Biochemist: The target is a DUF4286 family protein from Nevskiaceae.

Target sequence: MVRSLFLVLSDSTSPETDGEFNRWYSEQHLQDVSKVPGVISATRYRIEKGVTVLPGVNADRHAYVAIYEIEAKTTEELETFAAALRKGIDSGAVDISPTLDFQGVTGSLCVPITPRVTKEG

Starting binder: NRIEEGFTEEEREIVRAARFYLSNFIAAGGGYDEEEFIEKIVERLAKHMNLSVEELRRIVEKFFALLRQ

Structural biologist: All structures and binding outcomes here are computational predictions, and none has been measured.

Biochemist: True or false: changing the binder's E to P at position 13 weakens binding.

Structural biologist: False, binding is predicted to strengthen. In the binder's second helix, E13 lies against the target's T13 and hydrogen bonds to it. Proline gives that up and only grazes the target's P98. The contacts don't explain the gain, though a compact, uncharged residue may suit this spot. P13 is carried forward.

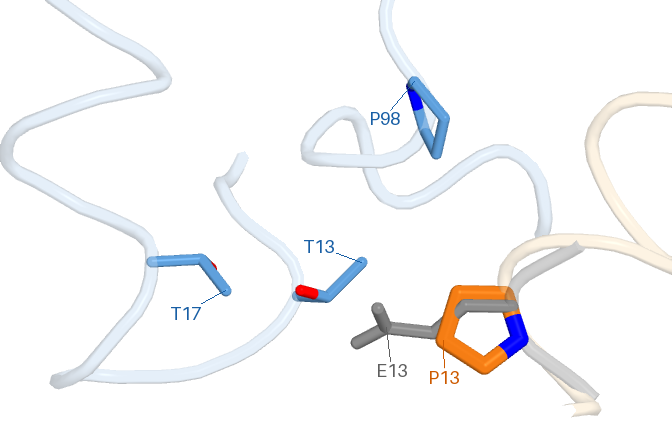
E to P at binder position 13, with the old side chain gray, the new one orange, and target residues T13, T17 and P98 blue. The close-ups each come from a single predicted structure, whose polar contacts are dashed; the text goes by what most predictions agree on, which may be fewer bonds.

Biochemist: How would M to F at position 49 change engagement with the target?

Structural biologist: Predicted engagement weakens sharply. M49, in the loop after the binder's third helix, rests on the target's P98. With phenylalanine, no reliable binding arrangement emerges. Both are hydrophobic, so shape may be the issue: methionine can bend to fit where a rigid ring cannot. M49 stays.

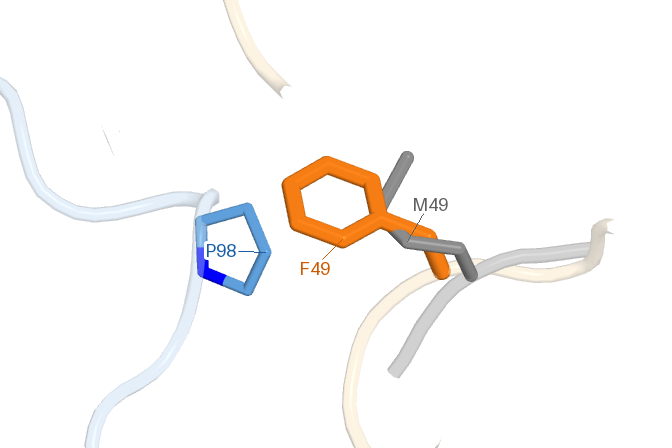
M to F at position 49, overlaid on the earlier pose beside target P98.

Biochemist: How does A to N at position 27, with F to L at position 37, compare with the best design so far?

Structural biologist: It probably underperforms. The binder's A27, in the second helix, brushes target R86, while asparagine leans on D90. F37, in the third helix, skims D90, while leucine makes no lasting contact. Elsewhere, the binder's N24 shifts from R86 toward D90, and its Y21 loses I89 but gains a hydrogen bond to the I96 backbone. That rearrangement may be the cost, but neither mutation can be singled out, and both are dropped.

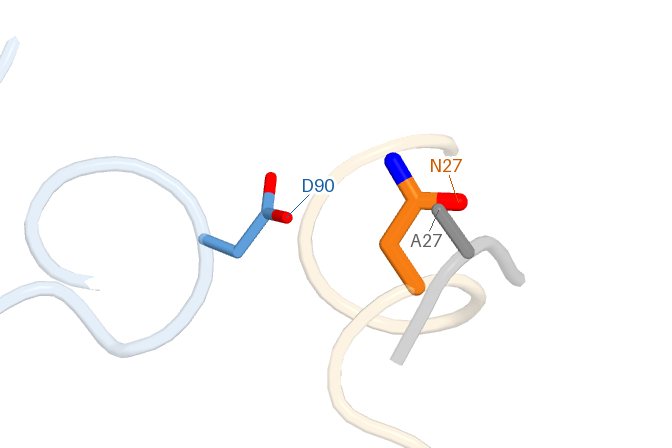
A to N at position 27 near target D90, with the old binder overlaid on the new pose.

Biochemist: If we introduce P to F at position 13, should we expect improvement?

Structural biologist: No, expect a steep decline. Proline makes only light contact with the target's P98, and with phenylalanine the binder has no dependable placement. Since glutamate is accommodated and proline does better, I infer that this site has little room for a bulky ring. P13 remains.

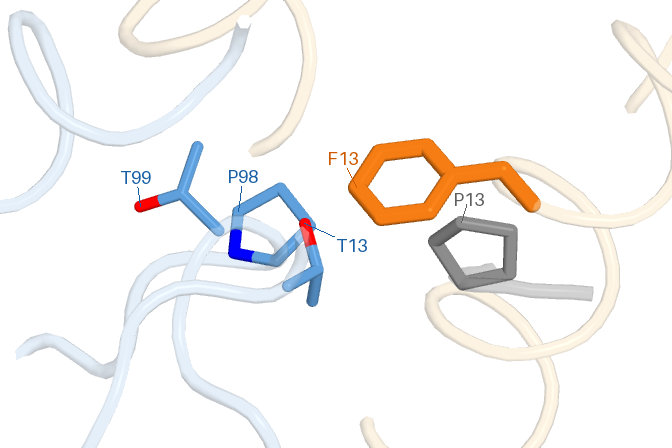
P to F at position 13, with target T13, P98 and T99.

Biochemist: True or false: F to Q at position 20, with Y to A at position 21, weakens binding.

Structural biologist: True, predicted binding is far weaker. These neighbors in the binder's second helix cover a hydrophobic patch: both touch target I89 and I96, and F20 also reaches F102. The variant has no convincing docked position. A polar amide and a small methyl group plausibly leave that patch poorly covered, though their effects can't be separated. Neither is kept.

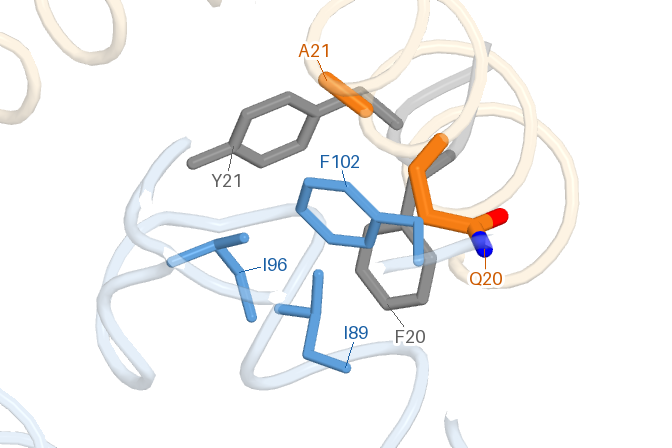
F to Q at position 20 and Y to A at position 21, overlaid on the earlier pose with target I89, I96 and F102.

Biochemist: What do R to I at position 16 and K to I at position 40 do to engagement?

Structural biologist: They greatly weaken it in the prediction. The binder's R16, in the second helix, hydrogen bonds to target Q103. Its K40, in the third, forms a salt bridge with D90 and bonds to that residue's backbone. Isoleucine's side chain can do none of this, and the modelled complex becomes uncertain. Either loss could be responsible, and both original residues stay.

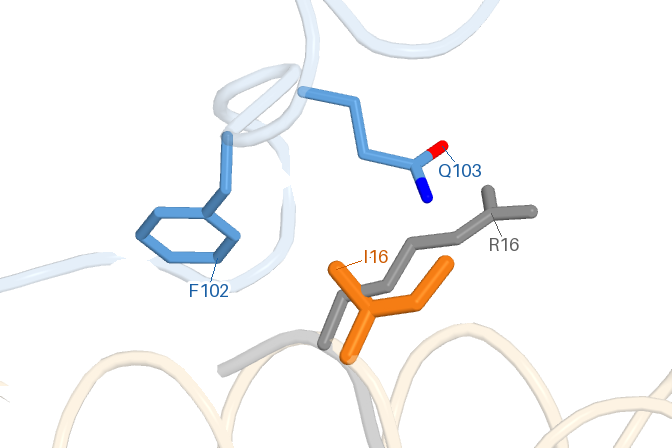
R to I at position 16, with target F102 and Q103.

Biochemist: Evaluate F to Y at position 20, together with L to R at position 45, against the best design so far.

Structural biologist: It probably falls far short. The binder's F20 nestles among target I89, I96 and F102, and its L45, in the third helix, touches P98. No trustworthy pose survives the changes. Burying a hydroxyl or a charge against nonpolar surfaces is costly, so either mutation could be at fault. We keep neither.

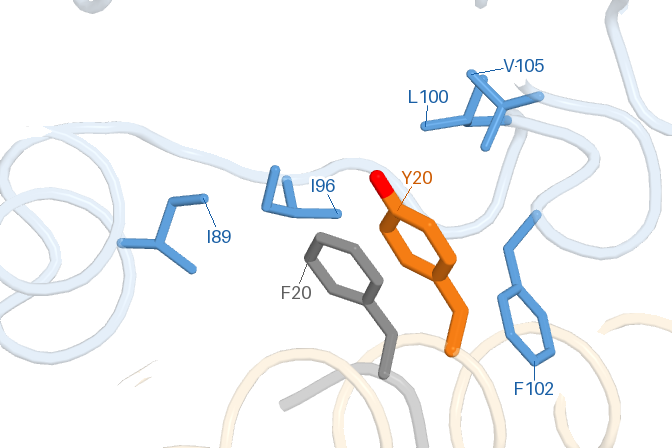
F to Y at position 20, with target I89, I96, L100, F102 and V105.

Biochemist: Should we expect A to E at position 27 to improve the binder?

Structural biologist: No, expect no meaningful change. Alanine just reaches the target's R86, and glutamate lies more fully against it. Despite their opposite charges, no salt bridge appears in the model. Extra contact here seems to bring little, so A27 stays.

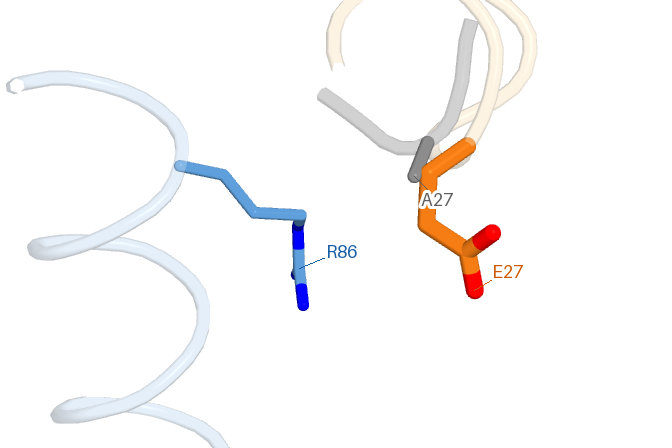
A to E at position 27, beside target R86.

Biochemist: True or false: F to Q at position 20, paired with F to S at position 37, weakens binding.

Structural biologist: True, and the predicted loss is large. The binder's F20 fits against target I89, I96 and F102, whereas its F37 hardly meets D90. With both rings replaced by polar groups, the binder finds no clear seat. Losing F20 is the natural suspect, but F37 might support the binder's own fold. Both mutations are discarded.

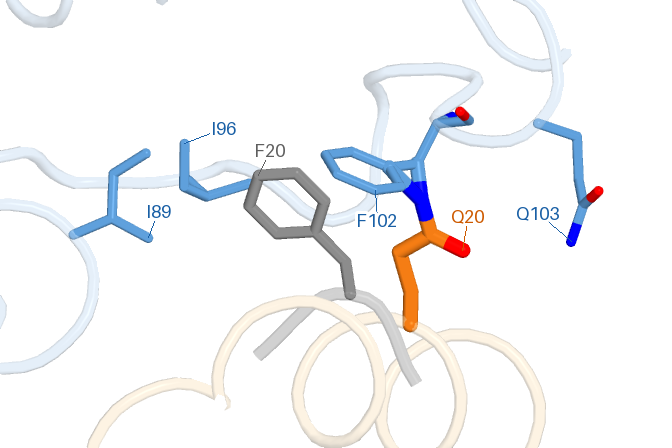
F to Q at position 20, with target I89, I96, F102 and Q103.

Biochemist: How would N to K at position 24 alter engagement?

Structural biologist: It is predicted to weaken severely. From the binder's second helix, N24 hydrogen bonds to the backbone of target R86 and sits against R86 and I89. With lysine, the pose is unresolved. A short amide seems well matched to that backbone, while lysine may overshoot it and bring positive charge near the arginine. N24 is retained.

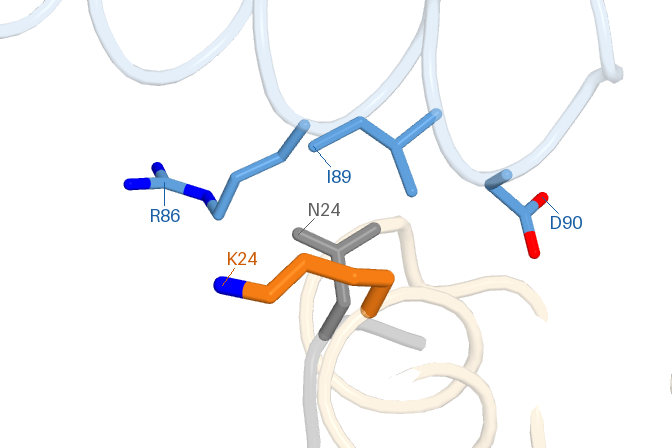
N to K at position 24, overlaid on the earlier pose with target R86, I89 and D90.

Biochemist: How does R to T at position 16 measure up to the best design so far?

Structural biologist: It probably does worse. Arginine extends along the target's Q103 and hydrogen bonds to it. Threonine loses both interactions and only brushes F102. It is polar too, so this position appears to need reach as well as hydrogen bonding ability. R16 stays.

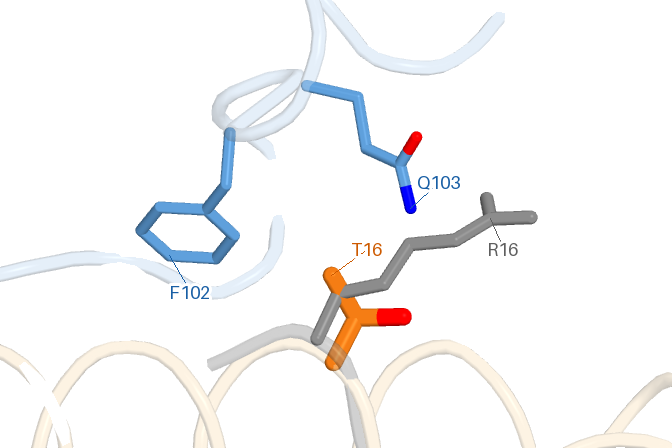
R to T at position 16, with target F102 and Q103.

Biochemist: If we introduce E to Q at position 4 and F to Y at position 20, is improvement likely?

Structural biologist: No, expect a large decline. E4, in the binder's first helix, has only a glancing contact with target Q103, while F20 again loses its defined place among I89, I96 and F102 as the whole pose becomes doubtful. Both tyrosine variants fare badly, suggesting that the patch dislikes a hydroxyl, although that mutation never appears alone. The pair is set aside.

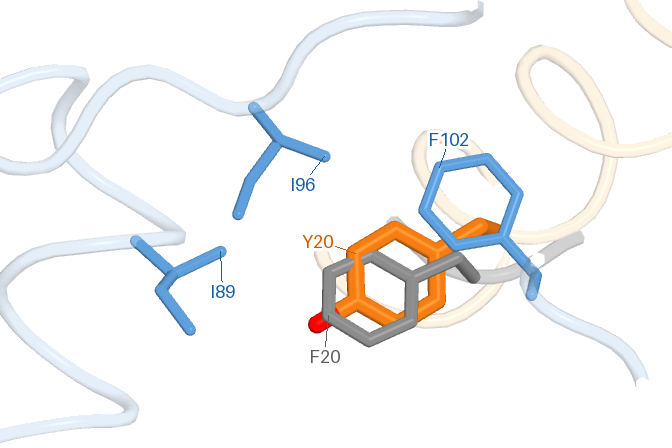
F to Y at position 20, with target I89, I96 and F102.

Biochemist: True or false: R to Q at position 44 weakens binding.

Structural biologist: True, computed binding is much weaker. From the binder's third helix, R44 hydrogen bonds to the backbone of target I89, D90 and S91. Glutamine bonds to D95 instead, and the binder's N24 loses R86 while its Y21 loses I89. Arginine's long, positive side chain suits the exposed carbonyls at the end of a helix, and probably steadies the surrounding interface. We keep R44.

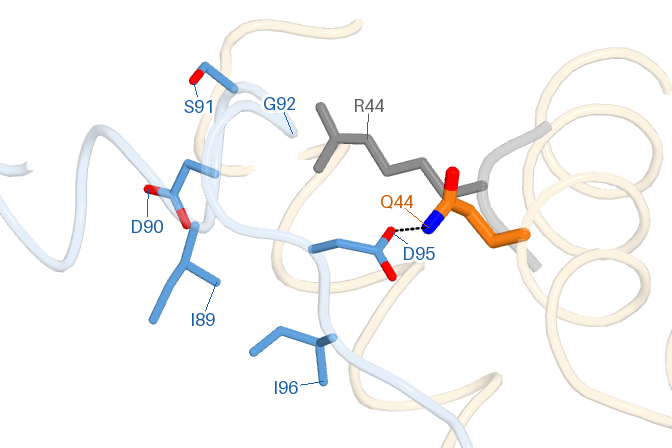
R to Q at position 44, with target I89, D90, S91, G92, D95 and I96.

Biochemist: What happens to engagement with H to N at position 48?

Structural biologist: The prediction has it weakening greatly. H48, in the binder's third helix, hydrogen bonds to target D95 and the I96 backbone, and its ring meets target W24, S97 and P98. Asparagine preserves those bonds and the S97 contact but loses W24 and P98. Hydrogen bonds alone evidently aren't enough, and the ring's surface likely matters. H48 stays.

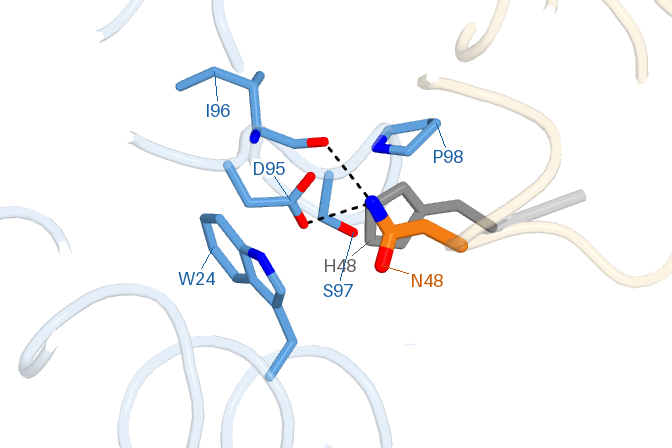
H to N at position 48, with target W24, D95, I96, S97 and P98.

Biochemist: Evaluate Y to L at position 21 against the best design so far.

Structural biologist: It probably outperforms it by a wide margin. Tyrosine touches target I89 and I96, and leucine keeps only I96. However, new contacts form elsewhere: binder P13 with target T13, binder A28 with D90, and binder R44 with G92. A smaller but still substantial hydrophobic side chain may let the binder settle closer. L21 is carried forward.

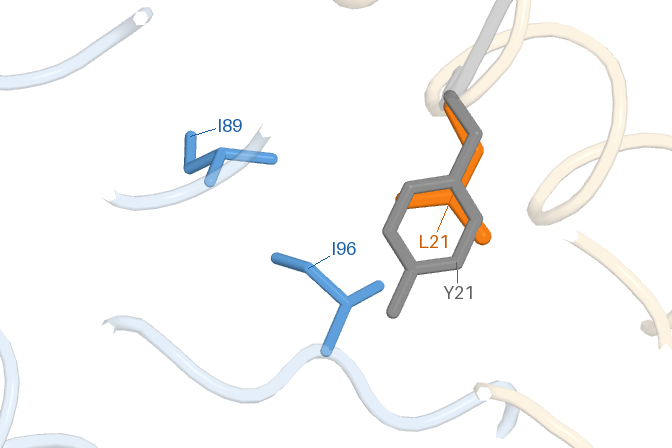
Y to L at position 21, with target I89 and I96.

Biochemist: With M to V at position 49 and N to D at position 50, should we expect improvement?

Structural biologist: Yes, improvement is expected. In the binder's loop, valine touches target P98 more lightly than methionine does, and neither residue at position 50 makes a persistent contact. The binder's K40 also loses its salt bridge with D90, and R44 its contact with G92. These changes don't account for the gain, and neither mutation can take sole credit. Both are kept.

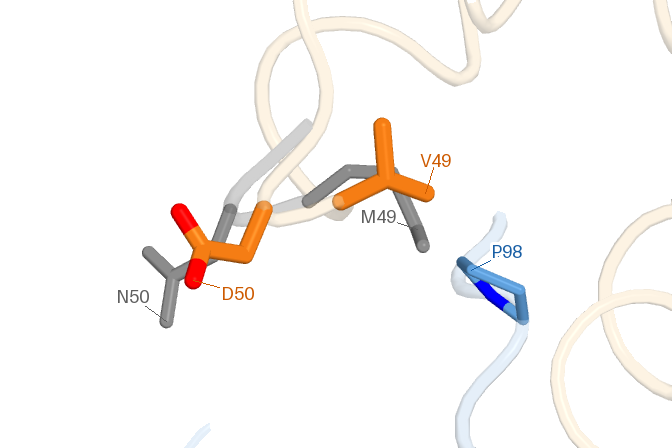
M to V at position 49 and N to D at position 50, with target P98.

Biochemist: Which design is best overall?

Structural biologist: The one carrying P13, L21, V49 and D50. It has a confidently modelled interface and is predicted to bind far better than the starting design.

Final binder: NRIEEGFTEEERPIVRAARFLLSNFIAAGGGYDEEEFIEKIVERLAKHVDLSVEELRRIVEKFFALLRQ

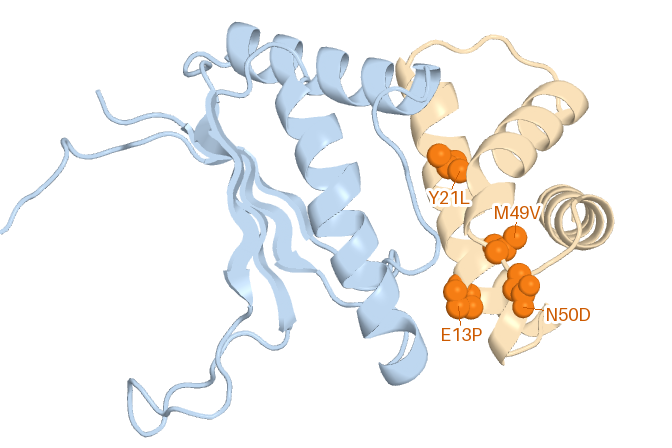
The final complex, with the target pale blue, the binder pale orange, and side chains that differ from the start as orange spheres.

Biochemist: What does this target want from a binder?

Structural biologist: The predictions favor a snug hydrophobic center. The binder's A17, F20 and L21 together cover target I89, I96, P98 and F102, with leucine preferred to tyrosine at position 21. Phenylalanine looks safest at position 20, though its replacements all come with other mutations.

Around that center, they favor polar side chains of the right length and shape: a long arginine at binder position 16 for Q103, a short amide at 24 for the R86 backbone, arginine at 44 for the I89 and D90 backbone, and histidine at 48 to bond with D95 and I96 while covering P98. In the final model, the binder's K40 also bonds to the D90 backbone and its K47 forms a salt bridge with D95.

Near the target's T13 and P98, the predictions favor compact residues: proline at binder position 13, and valine at 49 when paired with D50. They argue against phenylalanine at 13 or 49, lysine at 24, shorter side chains at 16, 44 or 48, and probably polar groups in the hydrophobic center.